The starting design is a 125-residue nanobody that sits against the strands and an adjoining helix of a PilZ domain-containing protein from Halobacillus. Residues are numbered sequentially along each chain, without an antibody numbering scheme.

Target: MRYKRHETLRYKFKDPLPASFKIIKIDDHAVDTTQGHGHIINMSPGGLRLAINLKLPAKQKVQLFVETTILNHSLHFISDVVWTKPVGSTQHYGLIFIDDHHEEIMKILKEYHKKQQSNFLLG

Starting nanobody: QVQLQESGGGLVQAGGSLRLSCAASGRLSRNAVVGWFRQAPGKEREFVAAIILIVDSTKYVDSVKGRFTISRDNSKNTVYLEMNSLKPEDTAVYYCGANQRIPVTDNRWGEMKYWGQGTQVTVSS

Predicted complex (target, then binder):
């Protein structure tokens, strides 16, 4: 099971997070690609949903390097693409992180949520 | 296992340049991160620069931006720190550190798994 404990927390960002990505592997072959840009729609300790304009190869196993900033910290993920969905003029991709960073990501998401509540109350 | 060895340190006048090398014995993962850190006498070791090998993404502490450049050779077994416009405050022992996997956040880069022995850089006024 891919998301047992980690699927109990999935944070949808009020304003999707700016992110950069690179395709780093297609099937079993490492590749060197240019950097792309997109937005993270939501995140859990085990994965994220990435919105980008680029159509990734549909019949191949694609691995992405994804970078974003949360609370002034750069976060870096190596992820496998597990699904795709067209949404308007963009593509959304479901990504699963290849490494287990559950506790660290959960801590960051809880801290981010708490600060969003404080900013909302202060107005 | 990976062993790291720094070289290229020395004495230089303010405004001068040095290039440090970090040679890895053993294989670094393509997902590795390699960084430079420095420790002045009586101070804690501080982050200087890092490179994420899979994407050649670089990060720097603000005090060295525009003066220092981290890079790697084509084999990815040697990482360099080119230090220009050196100041007396850059005087420290410089350490190379590495992880075989990228930490999720950059605030954990001081928790490298492998460390070199350090090389002294002294910048005279």
């Amino acid at each position: 099971m891919r998301y047992k404990r980690h699927e109990t927390l999935r944070y949808k960002f009020k304003d999707p997070l700016p992110a950069s990505f690179k395709i780093i592997k297609i099937d079993d072959h490492a590749v060197d690609t240019t950097q792309g840009h997109g937005h993270i729609i939501n995140m859990s300790p085990g994965g994220l949903r990435l919105a980008i304009n680029l159509k990734l190869p549909a019949k191949q196993k694609v691995q992405l390097f994804v970078e974003t900033t949360i609370l002034n910290h750069s976060l870096h993920f190596i992820s496998d693409v597990v699904w795709t969905k067209p949404v308007g003029s963009t593509q959304h991709y479901g990504l699963i992180f290849i490494d287990d960073h559950h506790e660290e990501i959960m801590k960051i998401l809880k801290e981010y949520h708490k600060k969003q509540q404080s900013n909302f109350l202060l107005g | 296992q990976v062993q790291l060895q720094e070289s290229g340190g020395g004495l230089v006048q303010a405004g001068g340049s040095l290039r440090l090398s970090c040679a890895a014995s053993g294989r670094l993962s393509r997902n590795a991160v390699v960084g430079w850190f420095r420790q002045a006498p009586g101070k804690e070791r501080e982050f200087v620069a890092a490179i994420i090998l899979i994407v050649d993404s670089t990060k720097y502490v603000d005090s060295v931006k525009g003066r220092f450049t981290i890079s790697r050779d084509n084999s990815k077994n040697t990482v360099y720190l080119e230090m220009n416009s050196l100041k007396p405050e850059d005087t420290a022992v410089y350490y190379c550190g590495a992880n075989q996997r990228i930490p999720v956040t950059d605030n954990r880069w001081g928790e490298m798994k492998y460390w070199g022995q350090g090389t002294q850089v002294t910048v005279s006024s």

CDR3 runs along the target's Ser74–His76 strand, pairing with it backbone to backbone, and forms salt bridges with the target's Asp99 and Glu104. CDR2 covers the target's Lys22, Ile24 and Phe65, while CDR1 reaches its Ala30 and Ile78. All structures and binding effects described here are computed, and none has been measured. Each mutant is made from, and compared with, the current lead, which at first is the starting design.

What does R101K do in CDR3? It is predicted to be harmless, with no real gain, so the lead stays. Lysine keeps arginine's salt bridge to the target's Asp99 but loses the packing against it, suggesting that either positive side chain can serve.

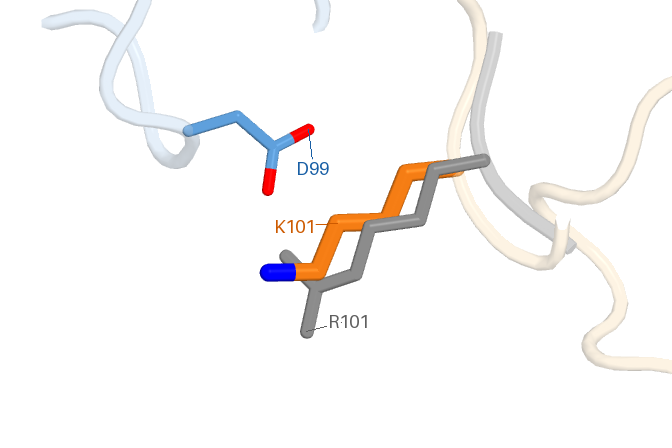
R101K is shown beside the target's Asp99, with the old side chain gray, the new one orange and target residues blue. These views use one predicted model apiece and draw its polar contacts as dashes; the description keeps to bonds found in a majority of the models.

How does I52L in CDR2 compare? Predicted binding is about the same, and the mutation is not kept. Both isomers rest on the target's Phe65 and His76, and an added contact between the binder's Ile54 and that phenylalanine brings no clear benefit.

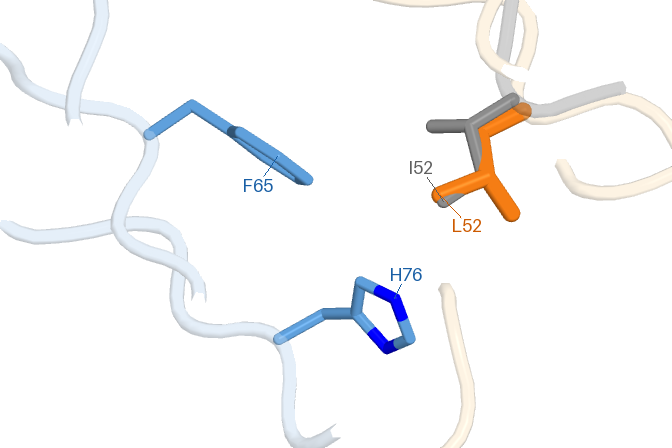
I52L is shown with the target's Phe65 and His76.

What happens when S57F, R101K, V104I and N107L are combined? The mutant is predicted to bind worse and is set aside. The binder's Phe57 settles on the target's Glu67 and His76, Ile104 adds contacts with the target's Phe77 and Ile105, and Leu107 stays on the target's His73. However, two salt bridges disappear: binder Lys59 to target Glu67, and binder position 101 to target Asp99. Their loss may outweigh the extra packing.

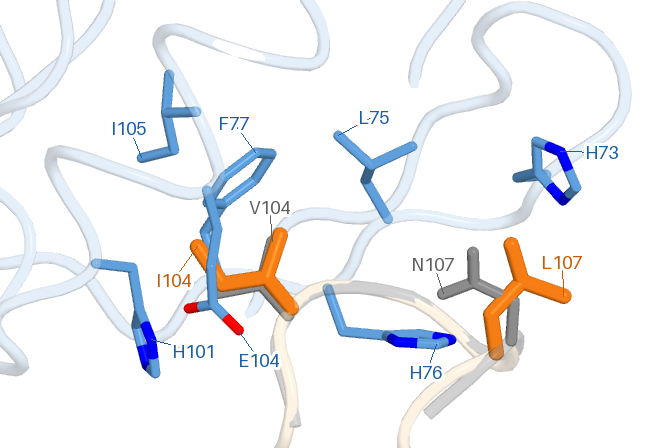
V104I and N107L are shown with the target's His73, Leu75, Phe77 and Ile105.

What follows from V55Q in CDR2? It is expected to reduce affinity sharply, and no reliable bound arrangement emerges. In the lead, Val55 lies against the target's Lys22 and Phe65 and hydrogen-bonds to that lysine through its backbone. A longer, polar side chain probably fits this partly hydrophobic spot poorly.

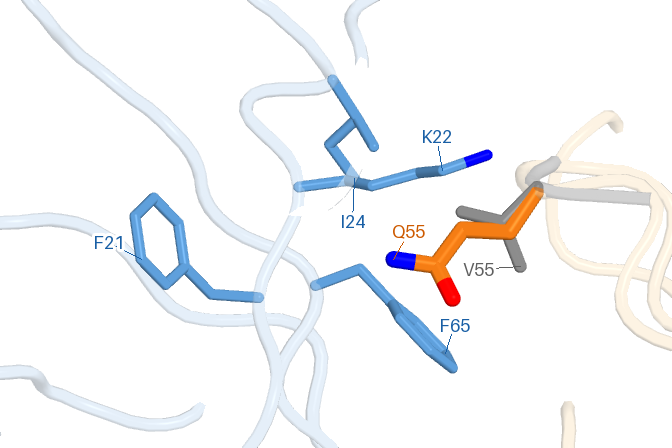
V55Q is laid onto the lead's pose near the target's Lys22, Ile24 and Phe65.

How do R30W, I54W, I102K and N107Y fare together? They are computed to be strongly unfavorable, leaving the binder's placement uncertain. The binder's Arg30 can no longer offer its hydrogen bond to the backbone of the target's Ile24, and a charge replaces Ile102, which lay on the target's Phe65, His76 and Ile78. Either could matter, as could the three bulky rings.

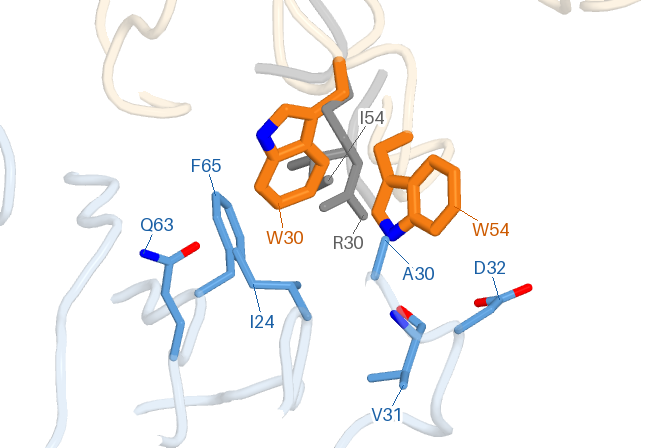
R30W and I54W are laid onto the lead's pose near the target's Ile24, Ala30 and Phe65.

What about I52Y, S57T, R101G and N107I? This mutant is a much poorer predicted binder, with no dependable pose. Tyrosine may crowd the target's Phe65 and His76, where isoleucine and leucine both fit, and glycine cannot form the salt bridge to the target's Asp99. The four effects cannot be separated.

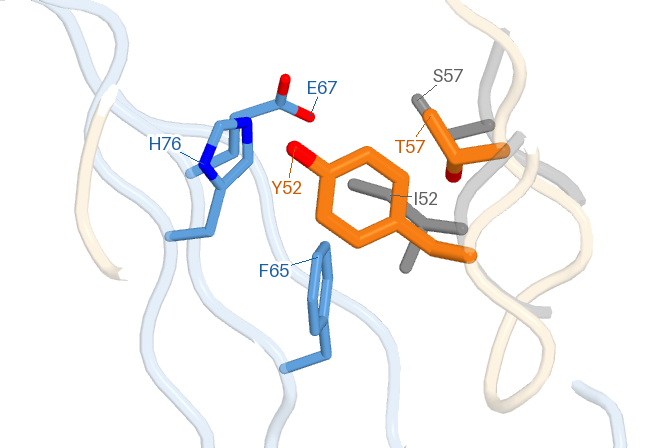
I52Y and S57T are shown with the target's Phe65, Glu67 and His76.

Where do N31E, V55W, R101N and D106E lead? They are predicted to be very harmful, and the complex cannot be modelled with confidence. The binder gains a charge beside the target's hydrophobic Ile78 and loses its positive partner for the target's Asp99. Tryptophan also puts a large ring where valine met the target's Lys22 and Phe65. Any of these might contribute.

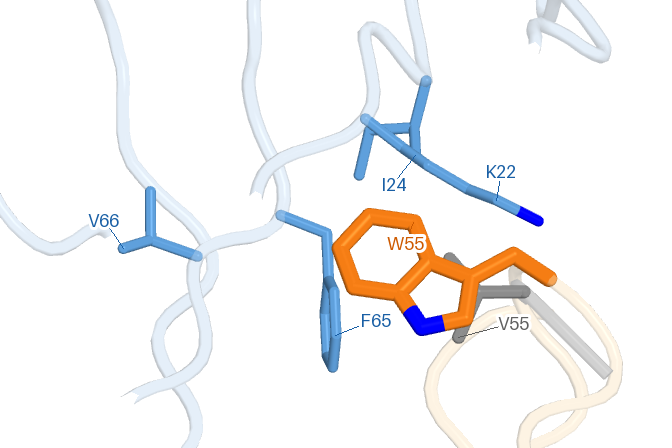
V55W is laid onto the lead's pose near the target's Lys22, Ile24 and Phe65.

What is the effect of T105S in CDR3? It is expected to enhance affinity greatly, and the mutant becomes the current lead. Threonine leaned on the target's Leu75 and hydrogen-bonded to the target's Glu104; serine gives up that packing and bonds to the glutamate through its backbone. The binder's neighboring Val104 now reaches the target's Phe77, Glu104 and Ile105 as well as Leu75 and His101. Removing a methyl group may let the loop settle more closely between strand and helix.

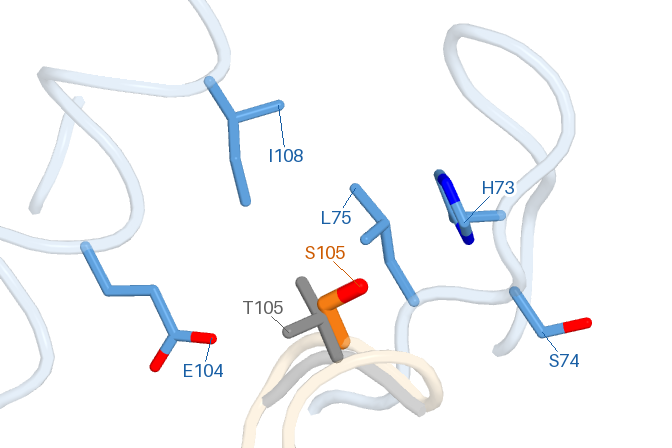
T105S is shown with the target's Ser74, Leu75, Glu104 and Ile108.

How does this lead respond to I52Y, V104N, D106W and N107Y? The mutant is predicted to bind far worse, and its position on the target is unresolved. Polar asparagine replaces valine in a largely hydrophobic pocket, while tryptophan removes the aspartate side chain that hydrogen-bonded to the backbone of the target's Ser74. Both are plausible causes, though the tyrosines may share the blame.

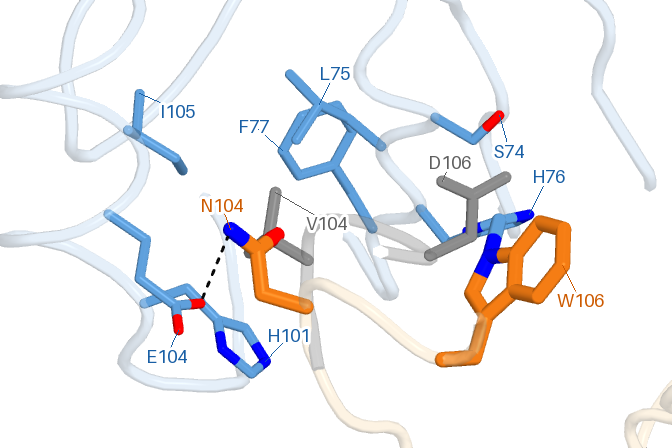
V104N and D106W are shown with the target's Ser74, Leu75, Phe77 and Ile105.

What comes of R30S, I102L, V104T and R108G? The set is computed to be highly unfavorable. Without the arginines, the binder's position 30 leaves the target's Ile24 and Ala30, and position 108 leaves the target's Glu104. The binder's Thr104 gains a hydrogen bond to the target's His101 but loses contact with Leu75, Phe77 and Ile105. Broader packing by the binder's Leu102 apparently cannot compensate.

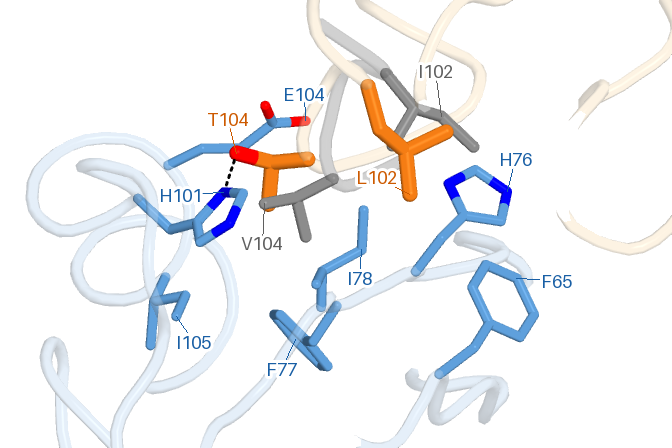
V104T and I102L are shown with the target's Phe65, His76, Phe77 and His101.

What does S57R do in CDR2? It is predicted to be helpful and is carried forward. Serine had no stable partner, whereas arginine is long enough to form a salt bridge with the target's Glu67. The binder's Lys59 also gains a hydrogen bond to the target's Ser74. Engaging the target from an idle position probably explains the gain.

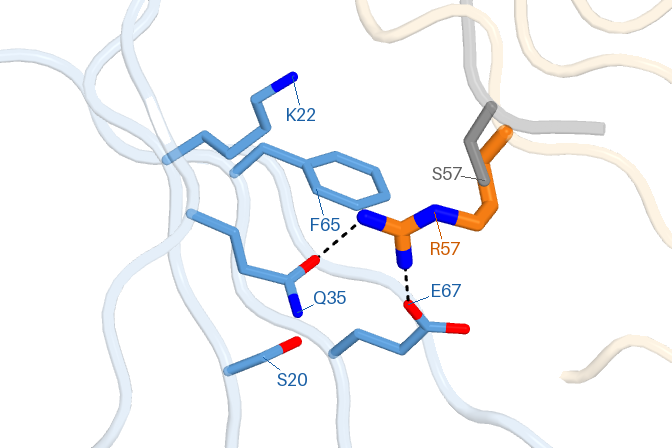
S57R is shown with the target's Lys22, Gln35 and Glu67.

How do I54V, N107S, W109F and G110S perform as a group? The mutant is a better predicted binder and takes over as the current lead. The binder's Val54, Ser107 and Phe109 keep their predecessors' contacts with the target's Ile24, His73 and His76, respectively, using smaller side chains. Position 110 still makes no lasting contact. These contacts do not explain the improvement, and no single mutation can be credited.

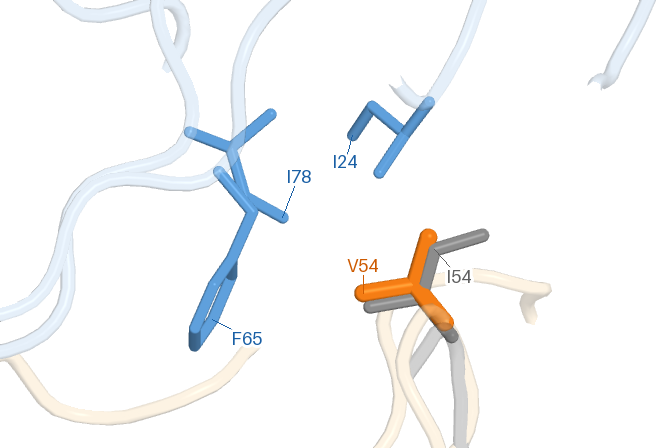
I54V is shown with the target's Ile24, Phe65 and Ile78.

What is the result of R30K, V54A, R57K and S107W? They are expected to reduce affinity substantially and are dropped. The binder's Lys30 loses the hydrogen bond to the target's Ile24 backbone, and Ala54 only grazes that isoleucine. Lys57 keeps the salt bridge to the target's Glu67 but not the lead's hydrogen bond to the target's Gln35. Trp107 stays on the target's His73, while the binder's Asp106 loses its hold there. Several small losses may be adding up.

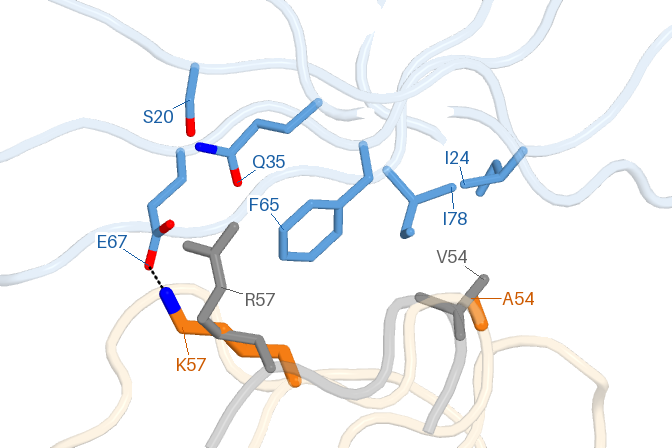
R57K and V54A are shown with the target's Ile24, Gln35 and Glu67.

What happens with V55D in CDR2? The mutant is predicted to bind worse, so valine stays. Aspartate still touches the target's Lys22 and Phe65 but forms no salt bridge with the lysine. As with glutamine, placing a polar group against the aromatic ring is probably costly.

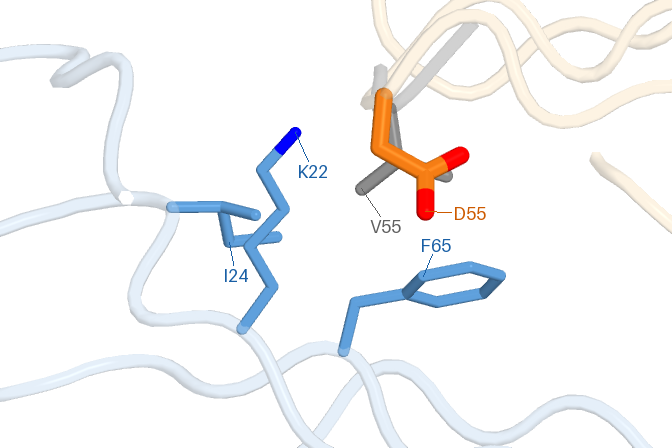
V55D is shown with the target's Lys22, Ile24 and Phe65.

How does R57I compare? It is computed to be roughly neutral, and the lead keeps arginine. Isoleucine trades the polar bonds to the target's Gln35 and Glu67 for packing on its Phe65. Elsewhere in the binder, Val55 regains a backbone hydrogen bond and Ser105 loses one. The salt bridge therefore seems replaceable by a suitable hydrophobic contact.

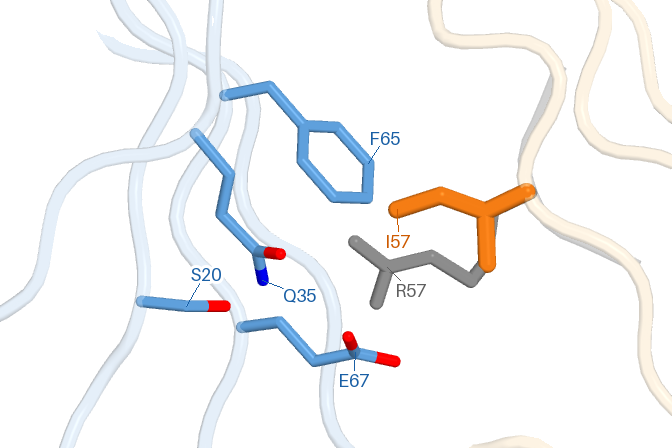
R57I is shown with the target's Gln35, Phe65 and Glu67.

What does V104Y do in CDR3? It is predicted to be harmful and is not adopted. Tyrosine keeps the backbone pairing with the target's His76 and reaches Ile108, but loses the target's Phe77 and Ile105. The binder's Ser105 and Asp106 each lose a hydrogen bond, and its Arg57 comes close to the target's like-charged Lys22. The ring is probably too large for the pocket and shifts the binder.

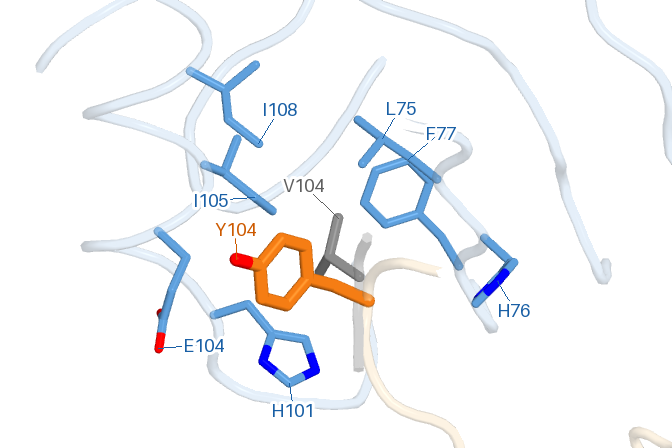
V104Y is shown with the target's Leu75, Phe77, Ile105 and Ile108.

How do V33D, R57W, P103T and S105T fare together? The mutant is a poorer predicted binder, and the lead stands. The binder's Trp57 spreads over the target's Ser20, Lys22, Gln35, Phe65 and Glu67, Thr103 adds a backbone hydrogen bond to the target's His76, and Asp33 finds no partner. Meanwhile, the binder's position 105 loses its bond to the target's Glu104, and Phe109 leaves the target's His76. Undoing T105S is a likely contributor, although this mutant does not isolate it.

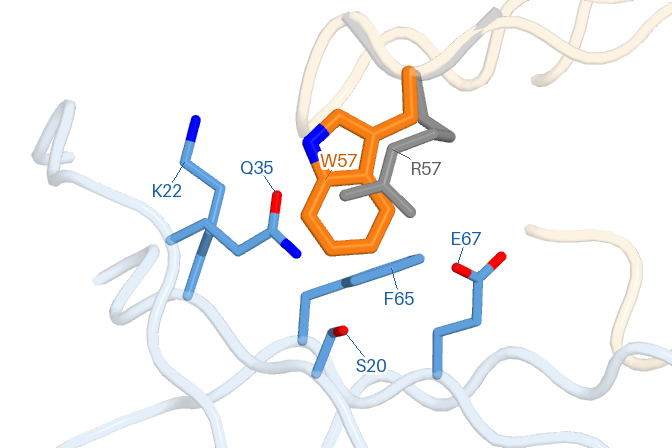
R57W is shown with the target's Ser20, Lys22, Gln35, Phe65 and Glu67.

The best design overall carries I54V, S57R, T105S, N107S, W109F and G110S. It is predicted to bind far better than the start, with a confidently modelled interface.

Final nanobody: QVQLQESGGGLVQAGGSLRLSCAASGRLSRNAVVGWFRQAPGKEREFVAAIILVVDRTKYVDSVKGRFTISRDNSKNTVYLEMNSLKPEDTAVYYCGANQRIPVSDSRFSEMKYWGQGTQVTVSS

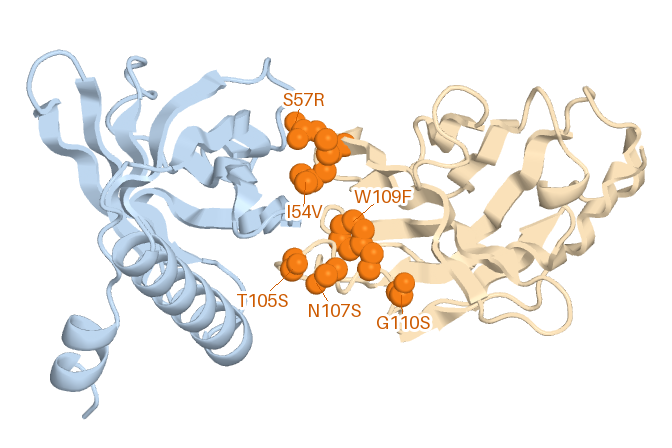
The whole final complex is shown with the target pale blue, the binder pale orange and the side chains that differ from the start as orange spheres.

Against this target, the predictions favor a CDR3 whose positions 104 and 106 pair backbone to backbone with the target's His76 and Ser74. They favor a compact hydrophobic side chain at binder position 104, where valine nestles among the target's Leu75, Phe77, His101 and Ile105, and serine over threonine at 105, the clearest single gain.

Modest aliphatic side chains at binder positions 52, 54, 55 and 102 suit the surface formed by the target's Ile24, Phe65, His76 and Ile78. Around it, the favored design places arginines at 30, 57, 101 and 108, facing the target's Ile24 backbone, Glu67, Asp99 and Glu104, respectively. Isoleucine at 57 or lysine at 101 is predicted to do about as well.

The predictions argue against polar or charged side chains at binder position 55 and a large ring at 104. Less certainly, because these mutations came in groups, they also discourage polar residues at 102 and 104, bulky aromatics at 52, 54 and 55, and removal of the surrounding arginines without a replacement contact.